# Mutational analysis of a minibinder against a tRNA-splicing endonuclease

The target was a tRNA-splicing endonuclease from the TACK group of archaea, or possibly one domain of it. Its binding site comprised a strand near the C-terminus and a neighbouring loop and helix, with exposed hydrophobic side chains bordered by charged ones.

Target sequence: MIRAVLLGLRAVVFDREAARRLYASGYYGKPLGIPKPRGSNFDAPLELGLLETLHLLERGMLEVYDEEGHRVSVEEVRRRAERFIPKFELLYKVYRDLRDRGYVVRSGLKYGSDFAVYERGPGLEHAPYLVHVMRVDEEIDPLEIVRAGRLSHSVRKAFILALTGPRDTPIRYLLLKWSKP

Starting binder: REIRIKGKNYSNRDSLVAAALRLALELIEDYSVTIIIDDDKVYVDVFSGDGFRRYKLTIDDDGRVYIYDISR

In silico complex, binder last:
């Protein structure tokens, strides 16, 4: 069982072999101090965000401990994520669905989106799909969508709006394609 | 040239994208929908099982958007 230590809003896998295995299994997390690792052969701890941590806990792939060595429950990680991640319920719902469909789901922050989504993984593809998560009843400003889509156009992959709501509201994926640069 | 929506200035393309989004939201519950943006041309592609439709959206000088089924 892979073990992580919860340090504030991150969970860290310190065991190097476990870090490499977890990264190789689905490109979870980021090796500390290595912004662009070449494959899974790094020698560093692995840092996990709260969405990744919660997903791995719910899948039985991870155990989380606090700095005092006490086990941290799934419920405690969820409460922390709810408190500190804006629109957590929508984000985790989409994160989980995309992971369940077999995609690699990473932060889209550097692209101005909620997620960067890969079919196989970073470094194995030219560019990710960019996903922005919205409530289905949210008023949509077309200028914001056009601006977000320009960033995805520069990487020659589709821009996706994931439209959902709380609880059992289904997720709808709307694909936007910019034809040719 | 530009069209104001809710106190904002929108270009004709942005107005077409906004209209395409509204159409897509009506259809997405029942169909797979893709919006295609090709310079200042905007299309909405709709897939249902083995069926396919392409709608072209155009805008007139008054800022009104018209939707044409061009798949037939």

The binder had 72 residues, so all higher residue numbers below belong to the target. Its first strand paired with the target's backbone from Leu175 to Ser179, while its helix lay against Ile140, Pro142, Ile145, Val146 and Leu174. Each step was compared with the best design so far, termed the parent. All structures and binding effects were computed rather than measured.

## Step 1: p.Lys8Tyr + p.Glu29Trp + p.Ile37Tyr

Adding p.Lys8Tyr + p.Glu29Trp + p.Ile37Tyr was predicted to make little difference to binding. Trp29 gained packing against Val136, Pro170 and Arg172, but position 8 lost its salt bridge to Asp141 and position 37 its backbone hydrogen bond to Ser179. Gains and losses may have cancelled, and the starting design remained the parent.

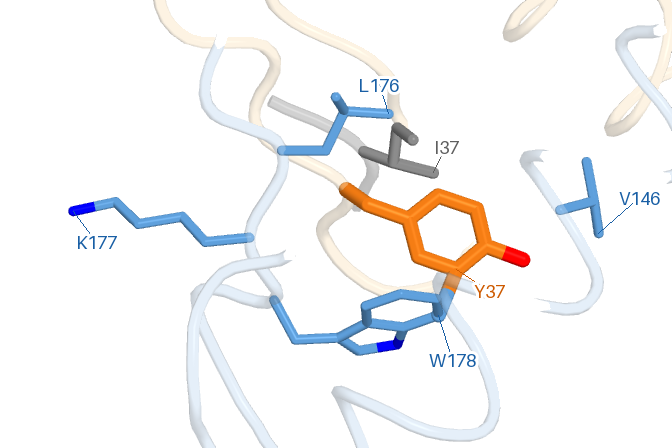
p.Ile37Tyr, with the old side chain in gray, the new in orange, and target Val146, Leu176, Lys177 and Trp178 in blue. Each close-up shows one of several predicted models, with close polar atoms joined by dashes; a bond that most other predictions lack is treated as absent in the text.

## Step 2: p.Ala18Ser + p.Thr34Tyr

The pair p.Ala18Ser + p.Thr34Tyr loosened the binder's modelled hold and was dropped. Ala18 had rested on Pro142, and Thr34 on Leu175 and Lys177. The variant could not be placed reliably, so neither a hydroxyl against the proline nor a bulky ring on the strand could be identified as the cause.

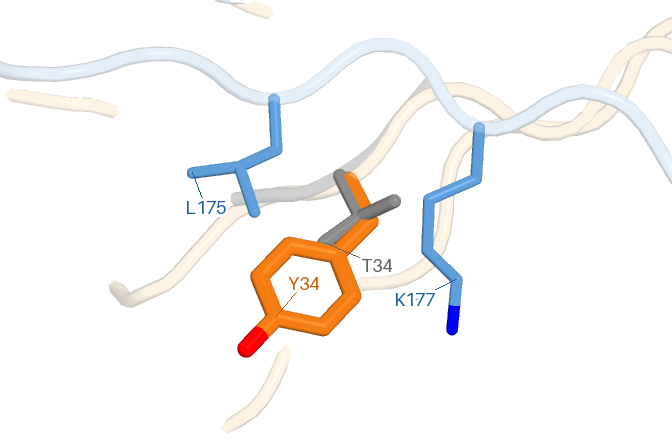
p.Thr34Tyr beside target Leu175 and Lys177.

## Step 3: p.Ile28Arg + p.Asp38Thr

The mutations p.Ile28Arg + p.Asp38Thr reduced predicted affinity and were not kept. Ile28 had packed against Arg172 and Leu174, whereas Arg28 made only a backbone hydrogen bond to Arg172, and Thr38 merely grazed Ser179. Backbone bonds appeared elsewhere, but binder Val17 and Ile35 lost hydrophobic contacts, which may have mattered more.

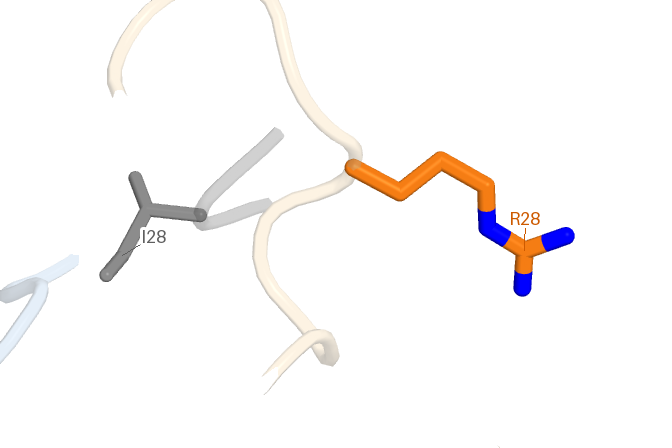
p.Ile28Arg, with the old binder superimposed on the new pose.

## Step 4: p.Tyr10Trp + p.Ile37Trp

With p.Tyr10Trp + p.Ile37Trp, the design was expected to bind more poorly than the parent and was discarded. Trp37 reached widely, adding Ile145, Val146, Gly149 and Leu176 to its neighbours, while position 10 lost Leu143 and binder Ile36 lost Lys177. The contacts did not readily explain the decline.

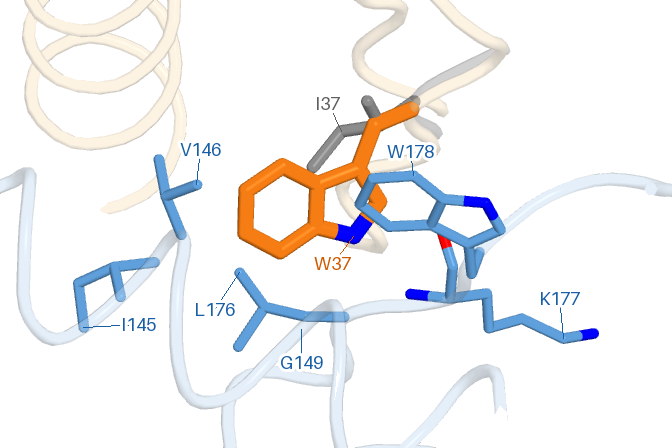
p.Ile37Trp among target Ile145, Val146, Gly149 and Leu176 to Trp178.

## Step 5: p.Arg1Leu + p.Ile5Val

The p.Arg1Leu + p.Ile5Val variant was predicted to bind more tightly and became the parent. Neither original residue had touched the target consistently; now Leu1 met Val136 and Val5 met Pro142. Together, the mutations apparently settled the binder's N-terminal segment onto these nonpolar side chains.

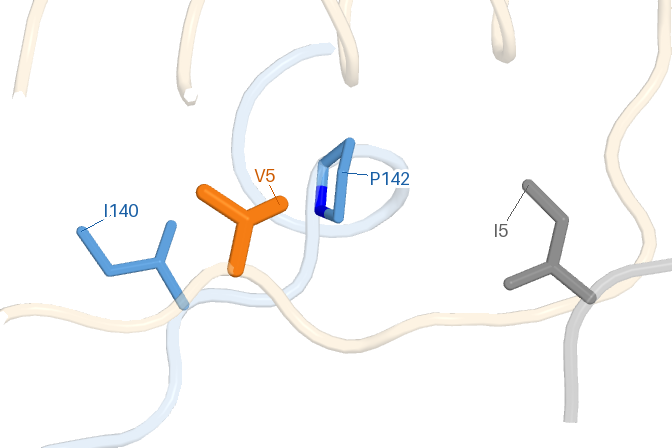
p.Ile5Val near target Ile140 and Pro142, with the old binder superimposed on the new pose.

## Step 6: p.Tyr10Glu

Introducing p.Tyr10Glu left computed binding about the same, and the parent was retained. Tyr10 had hydrogen-bonded to Asp141 and covered Pro142 and Leu143, whereas Glu10 only brushed Leu143 and Arg147. The aromatic contacts therefore seemed dispensable in this background.

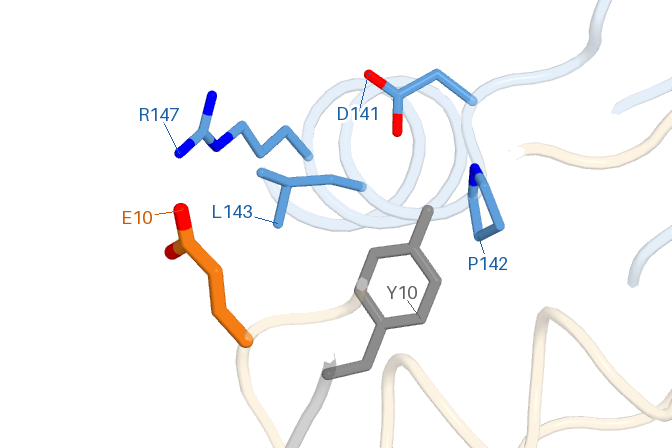
p.Tyr10Glu beside target Asp141, Pro142, Leu143 and Arg147.

## Step 7: p.Ile3Thr + p.Glu29Asp

The pair p.Ile3Thr + p.Glu29Asp tightened the modelled hold and was carried forward. Glu29 had scarcely touched Arg172, but Asp29 formed a salt bridge and a backbone hydrogen bond with it. The shorter side chain may have positioned its carboxylate better, outweighing the packing against Val136 and Ile140 that Thr3 gave up, although the mutations were not tested separately.

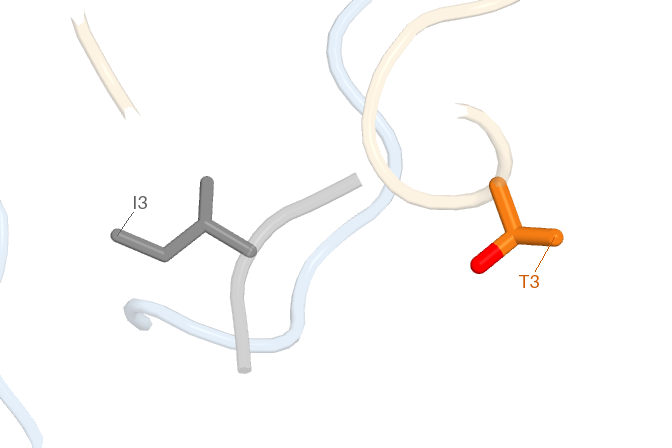
p.Ile3Thr, with the old binder superimposed on the new pose.

## Step 8: p.Asp38Phe

The p.Asp38Phe mutation enhanced predicted affinity and was kept. Asp38 had contacted only Ser179, whereas the phenyl ring extended along Ser179, Lys180 and Pro181. Binder Ile36, Tyr43 and Arg54 also gathered around Pro181. Aromatic rings stack well against proline, and this one probably helped to seat the target's C-terminus.

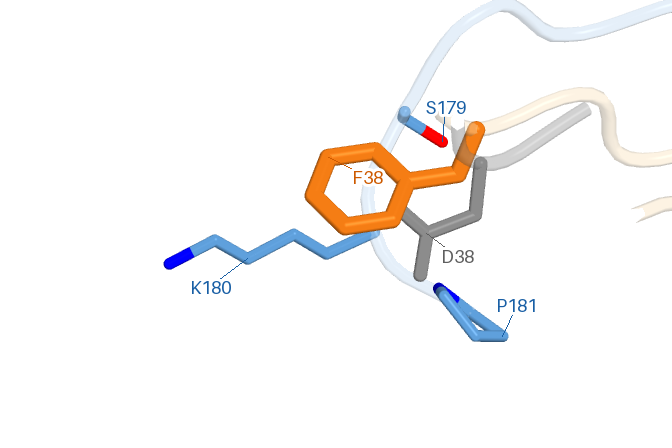
p.Asp38Phe beside target Ser179, Lys180 and Pro181.

## Step 9: p.Lys6Gly + p.Phe38Asp

With p.Lys6Gly + p.Phe38Asp, the design was expected to be a far poorer binder and was rejected. Asp38 again reached only Ser179, reversing the preceding gain. Gly6 lost the lysine's contacts with Glu139 and Asp141, and both it and binder Arg4 lost backbone hydrogen bonds to Ile140. Glycine's flexibility may have unsettled this pairing.

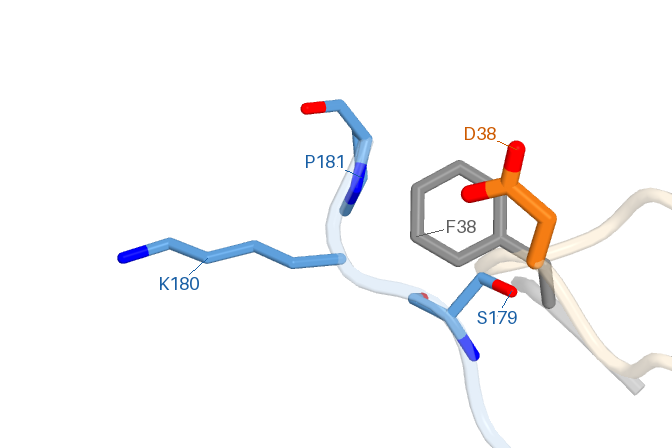
p.Phe38Asp beside target Ser179, Lys180 and Pro181.

## Step 10: p.Glu2Asn + p.Ile28Leu

The p.Glu2Asn + p.Ile28Leu variant was computed to bind more tightly and replaced the parent. Asn2 made only glancing contact with Val136, and Leu28 lay against Arg172 and Leu174 just as isoleucine had. Leucine may have fitted better, but the contacts offered no clear explanation.

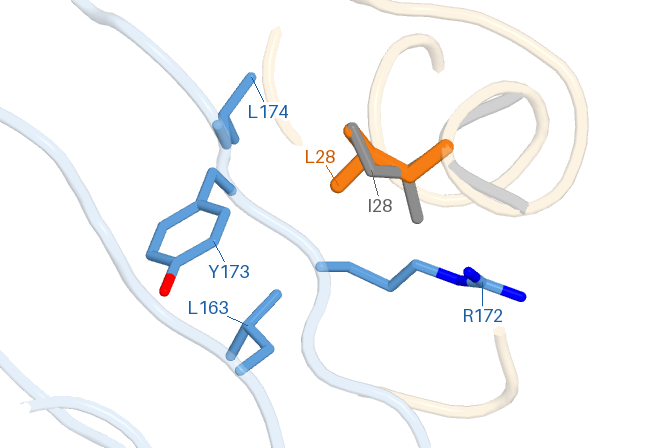
p.Ile28Leu among target Leu163, Arg172, Tyr173 and Leu174.

## Step 11: p.Gly7Glu + p.Tyr10Phe + p.Asp14Glu

Adding p.Gly7Glu + p.Tyr10Phe + p.Asp14Glu was predicted to strengthen binding, and all three were kept. Glu7 made no lasting contact, Phe10 kept Pro142 but lost Leu143, and Glu14 stayed on Leu143. The benefit may have been indirect: binder Thr3 gained a backbone hydrogen bond to Val136, Lys8 regained its salt bridge to Asp141, and Arg13 lay on Val146, no longer near the like charge of Arg150.

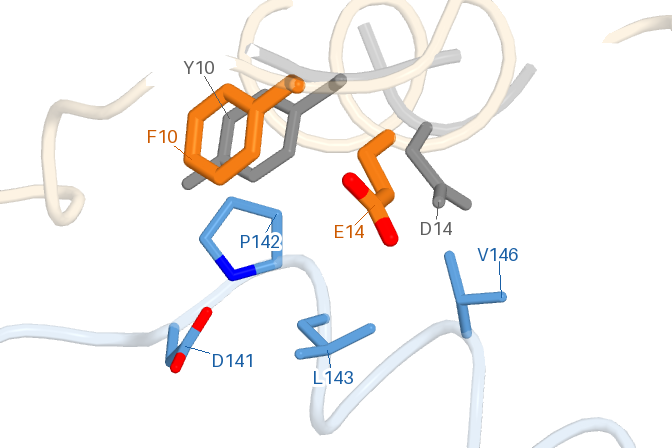
p.Tyr10Phe + p.Asp14Glu beside target Asp141, Pro142, Leu143 and Val146.

## Step 12: p.Ser11Asn + p.Phe38Tyr + p.Gly51Arg

The combination p.Ser11Asn + p.Phe38Tyr + p.Gly51Arg left the modelled hold much as it was and was not adopted. Positions 11 and 51 stayed out of the interface, and Tyr38 preserved the contacts from Ser179 to Pro181, suggesting that either ring suited this position.

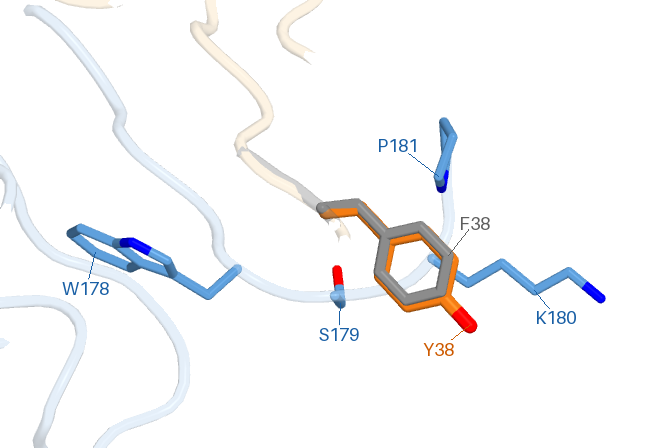
p.Phe38Tyr beside target Trp178 to Pro181.

## Step 13: p.Leu25Ile + p.Thr34Phe

The mutations p.Leu25Ile + p.Thr34Phe lowered predicted affinity and were dropped. Ile25 largely withdrew from Ile140, Phe34 kept Leu175 but lost Lys177, and binder Ile36 and Tyr43 parted from Pro181. Either β-branching in the helix or added bulk on the strand could have disturbed the fit.

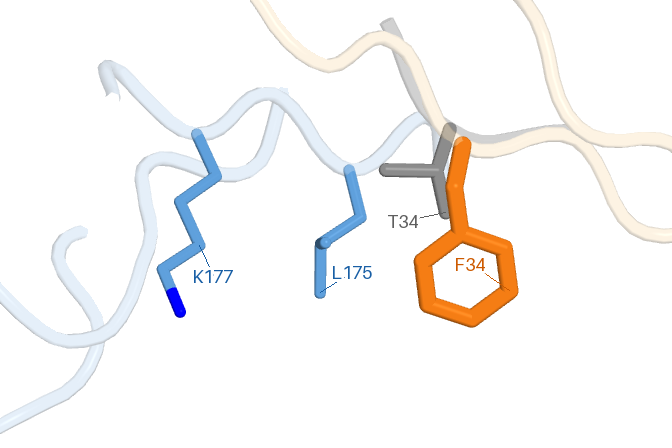
p.Thr34Phe beside target Leu175 and Lys177.

## Step 14: p.Asp29Gln + p.Arg54Tyr

With p.Asp29Gln + p.Arg54Tyr, the design was expected to bind less well, so the parent stood. Neutral Gln29 made a backbone hydrogen bond to Arg172 in place of the salt bridge. Tyr54 lost the arginine's contact with Pro181, which also separated from binder Ile36 and Tyr43. Both losses plausibly contributed.

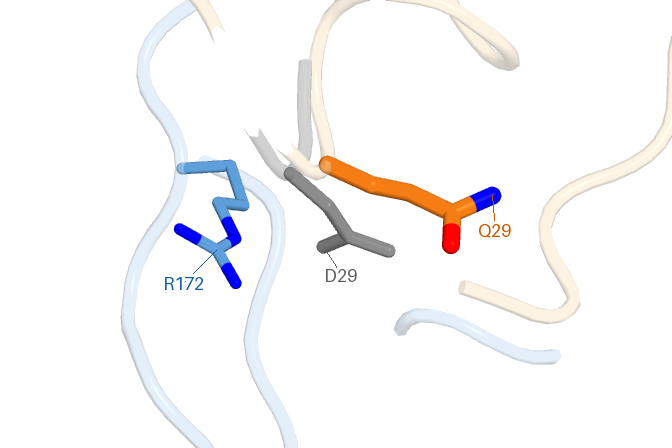
p.Asp29Gln beside target Arg172.

## Step 15: p.Arg4Pro

The p.Arg4Pro variant was predicted to bind far less tightly and was rejected. The backbone hydrogen bond from position 4 to Ile140 disappeared, as did the contacts of binder Leu1 and Thr3 with Val136. Proline lacks an amide hydrogen and restricts backbone geometry, which probably prevented this segment from pairing with the target loop.

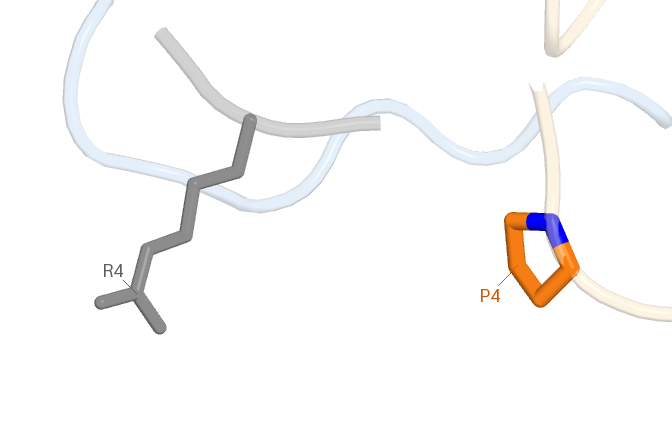
p.Arg4Pro, with the old binder superimposed on the new pose.

## Step 16: p.Arg13Lys + p.Leu21Lys

Introducing p.Arg13Lys + p.Leu21Lys made computed binding far weaker, and the parent was retained. Arg13 had rested on Val146, and Leu21 on Ile140 and Pro142. No reliable model of the complex emerged. A charge in the hydrophobic patch at position 21 seemed a likelier cause than the conservative change at 13, but this was not isolated.

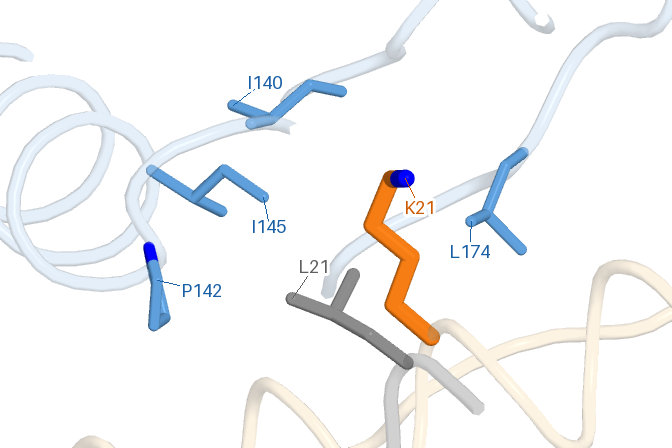
p.Leu21Lys among target Ile140, Pro142, Ile145 and Leu174.

## The resulting design and the target's preferences

The best design arose in step 11 and was predicted to bind far better than the starting binder. It carried p.Arg1Leu + p.Glu2Asn + p.Ile3Thr + p.Ile5Val + p.Gly7Glu + p.Tyr10Phe + p.Asp14Glu + p.Ile28Leu + p.Glu29Asp + p.Asp38Phe, and its interface was modelled with confidence.

Final binder: LNTRVKEKNFSNRESLVAAALRLALELLDDYSVTIIIFDDKVYVDVFSGDGFRRYKLTIDDDGRVYIYDISR

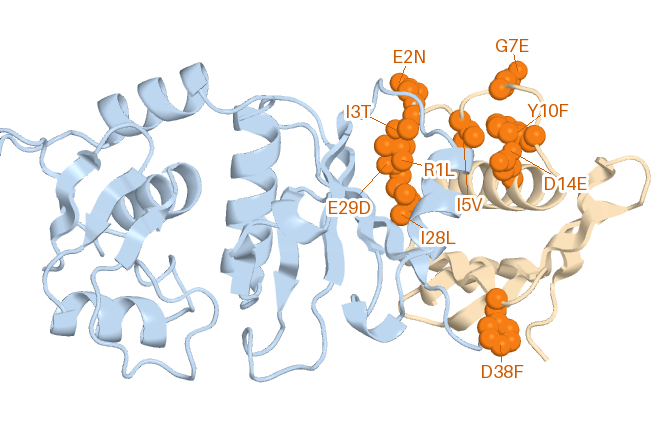
The final complex, with the target in pale blue, the binder in pale orange and side chains differing from the start as orange spheres.

The predictions favoured backbone pairing on both sides of a hydrophobic centre. Binder positions 3, 4 and 6 bonded to target Val136 and Ile140, supported by aliphatic side chains at 1 and 5, while positions 33, 35 and 37 paired with Leu175 and Lys177. Between them, the nonpolar helix residues Val17, Ala18, Leu21, Ala24, Leu25 and Leu28 covered target Ile140, Pro142, Ile145 and Leu174. At the margins, the clearest preference was for an aromatic ring at 38 against Pro181. Aspartate at 29 opposite Arg172 also appeared useful, whereas position 10 was more permissive.

The predictions disfavoured proline at 4 and, on the weaker evidence of combined mutations, glycine at 6, positive charge at 21 or 28, and aromatic bulk at 34. Larger side chains did not in themselves improve modelled binding, even where they touched more of the target.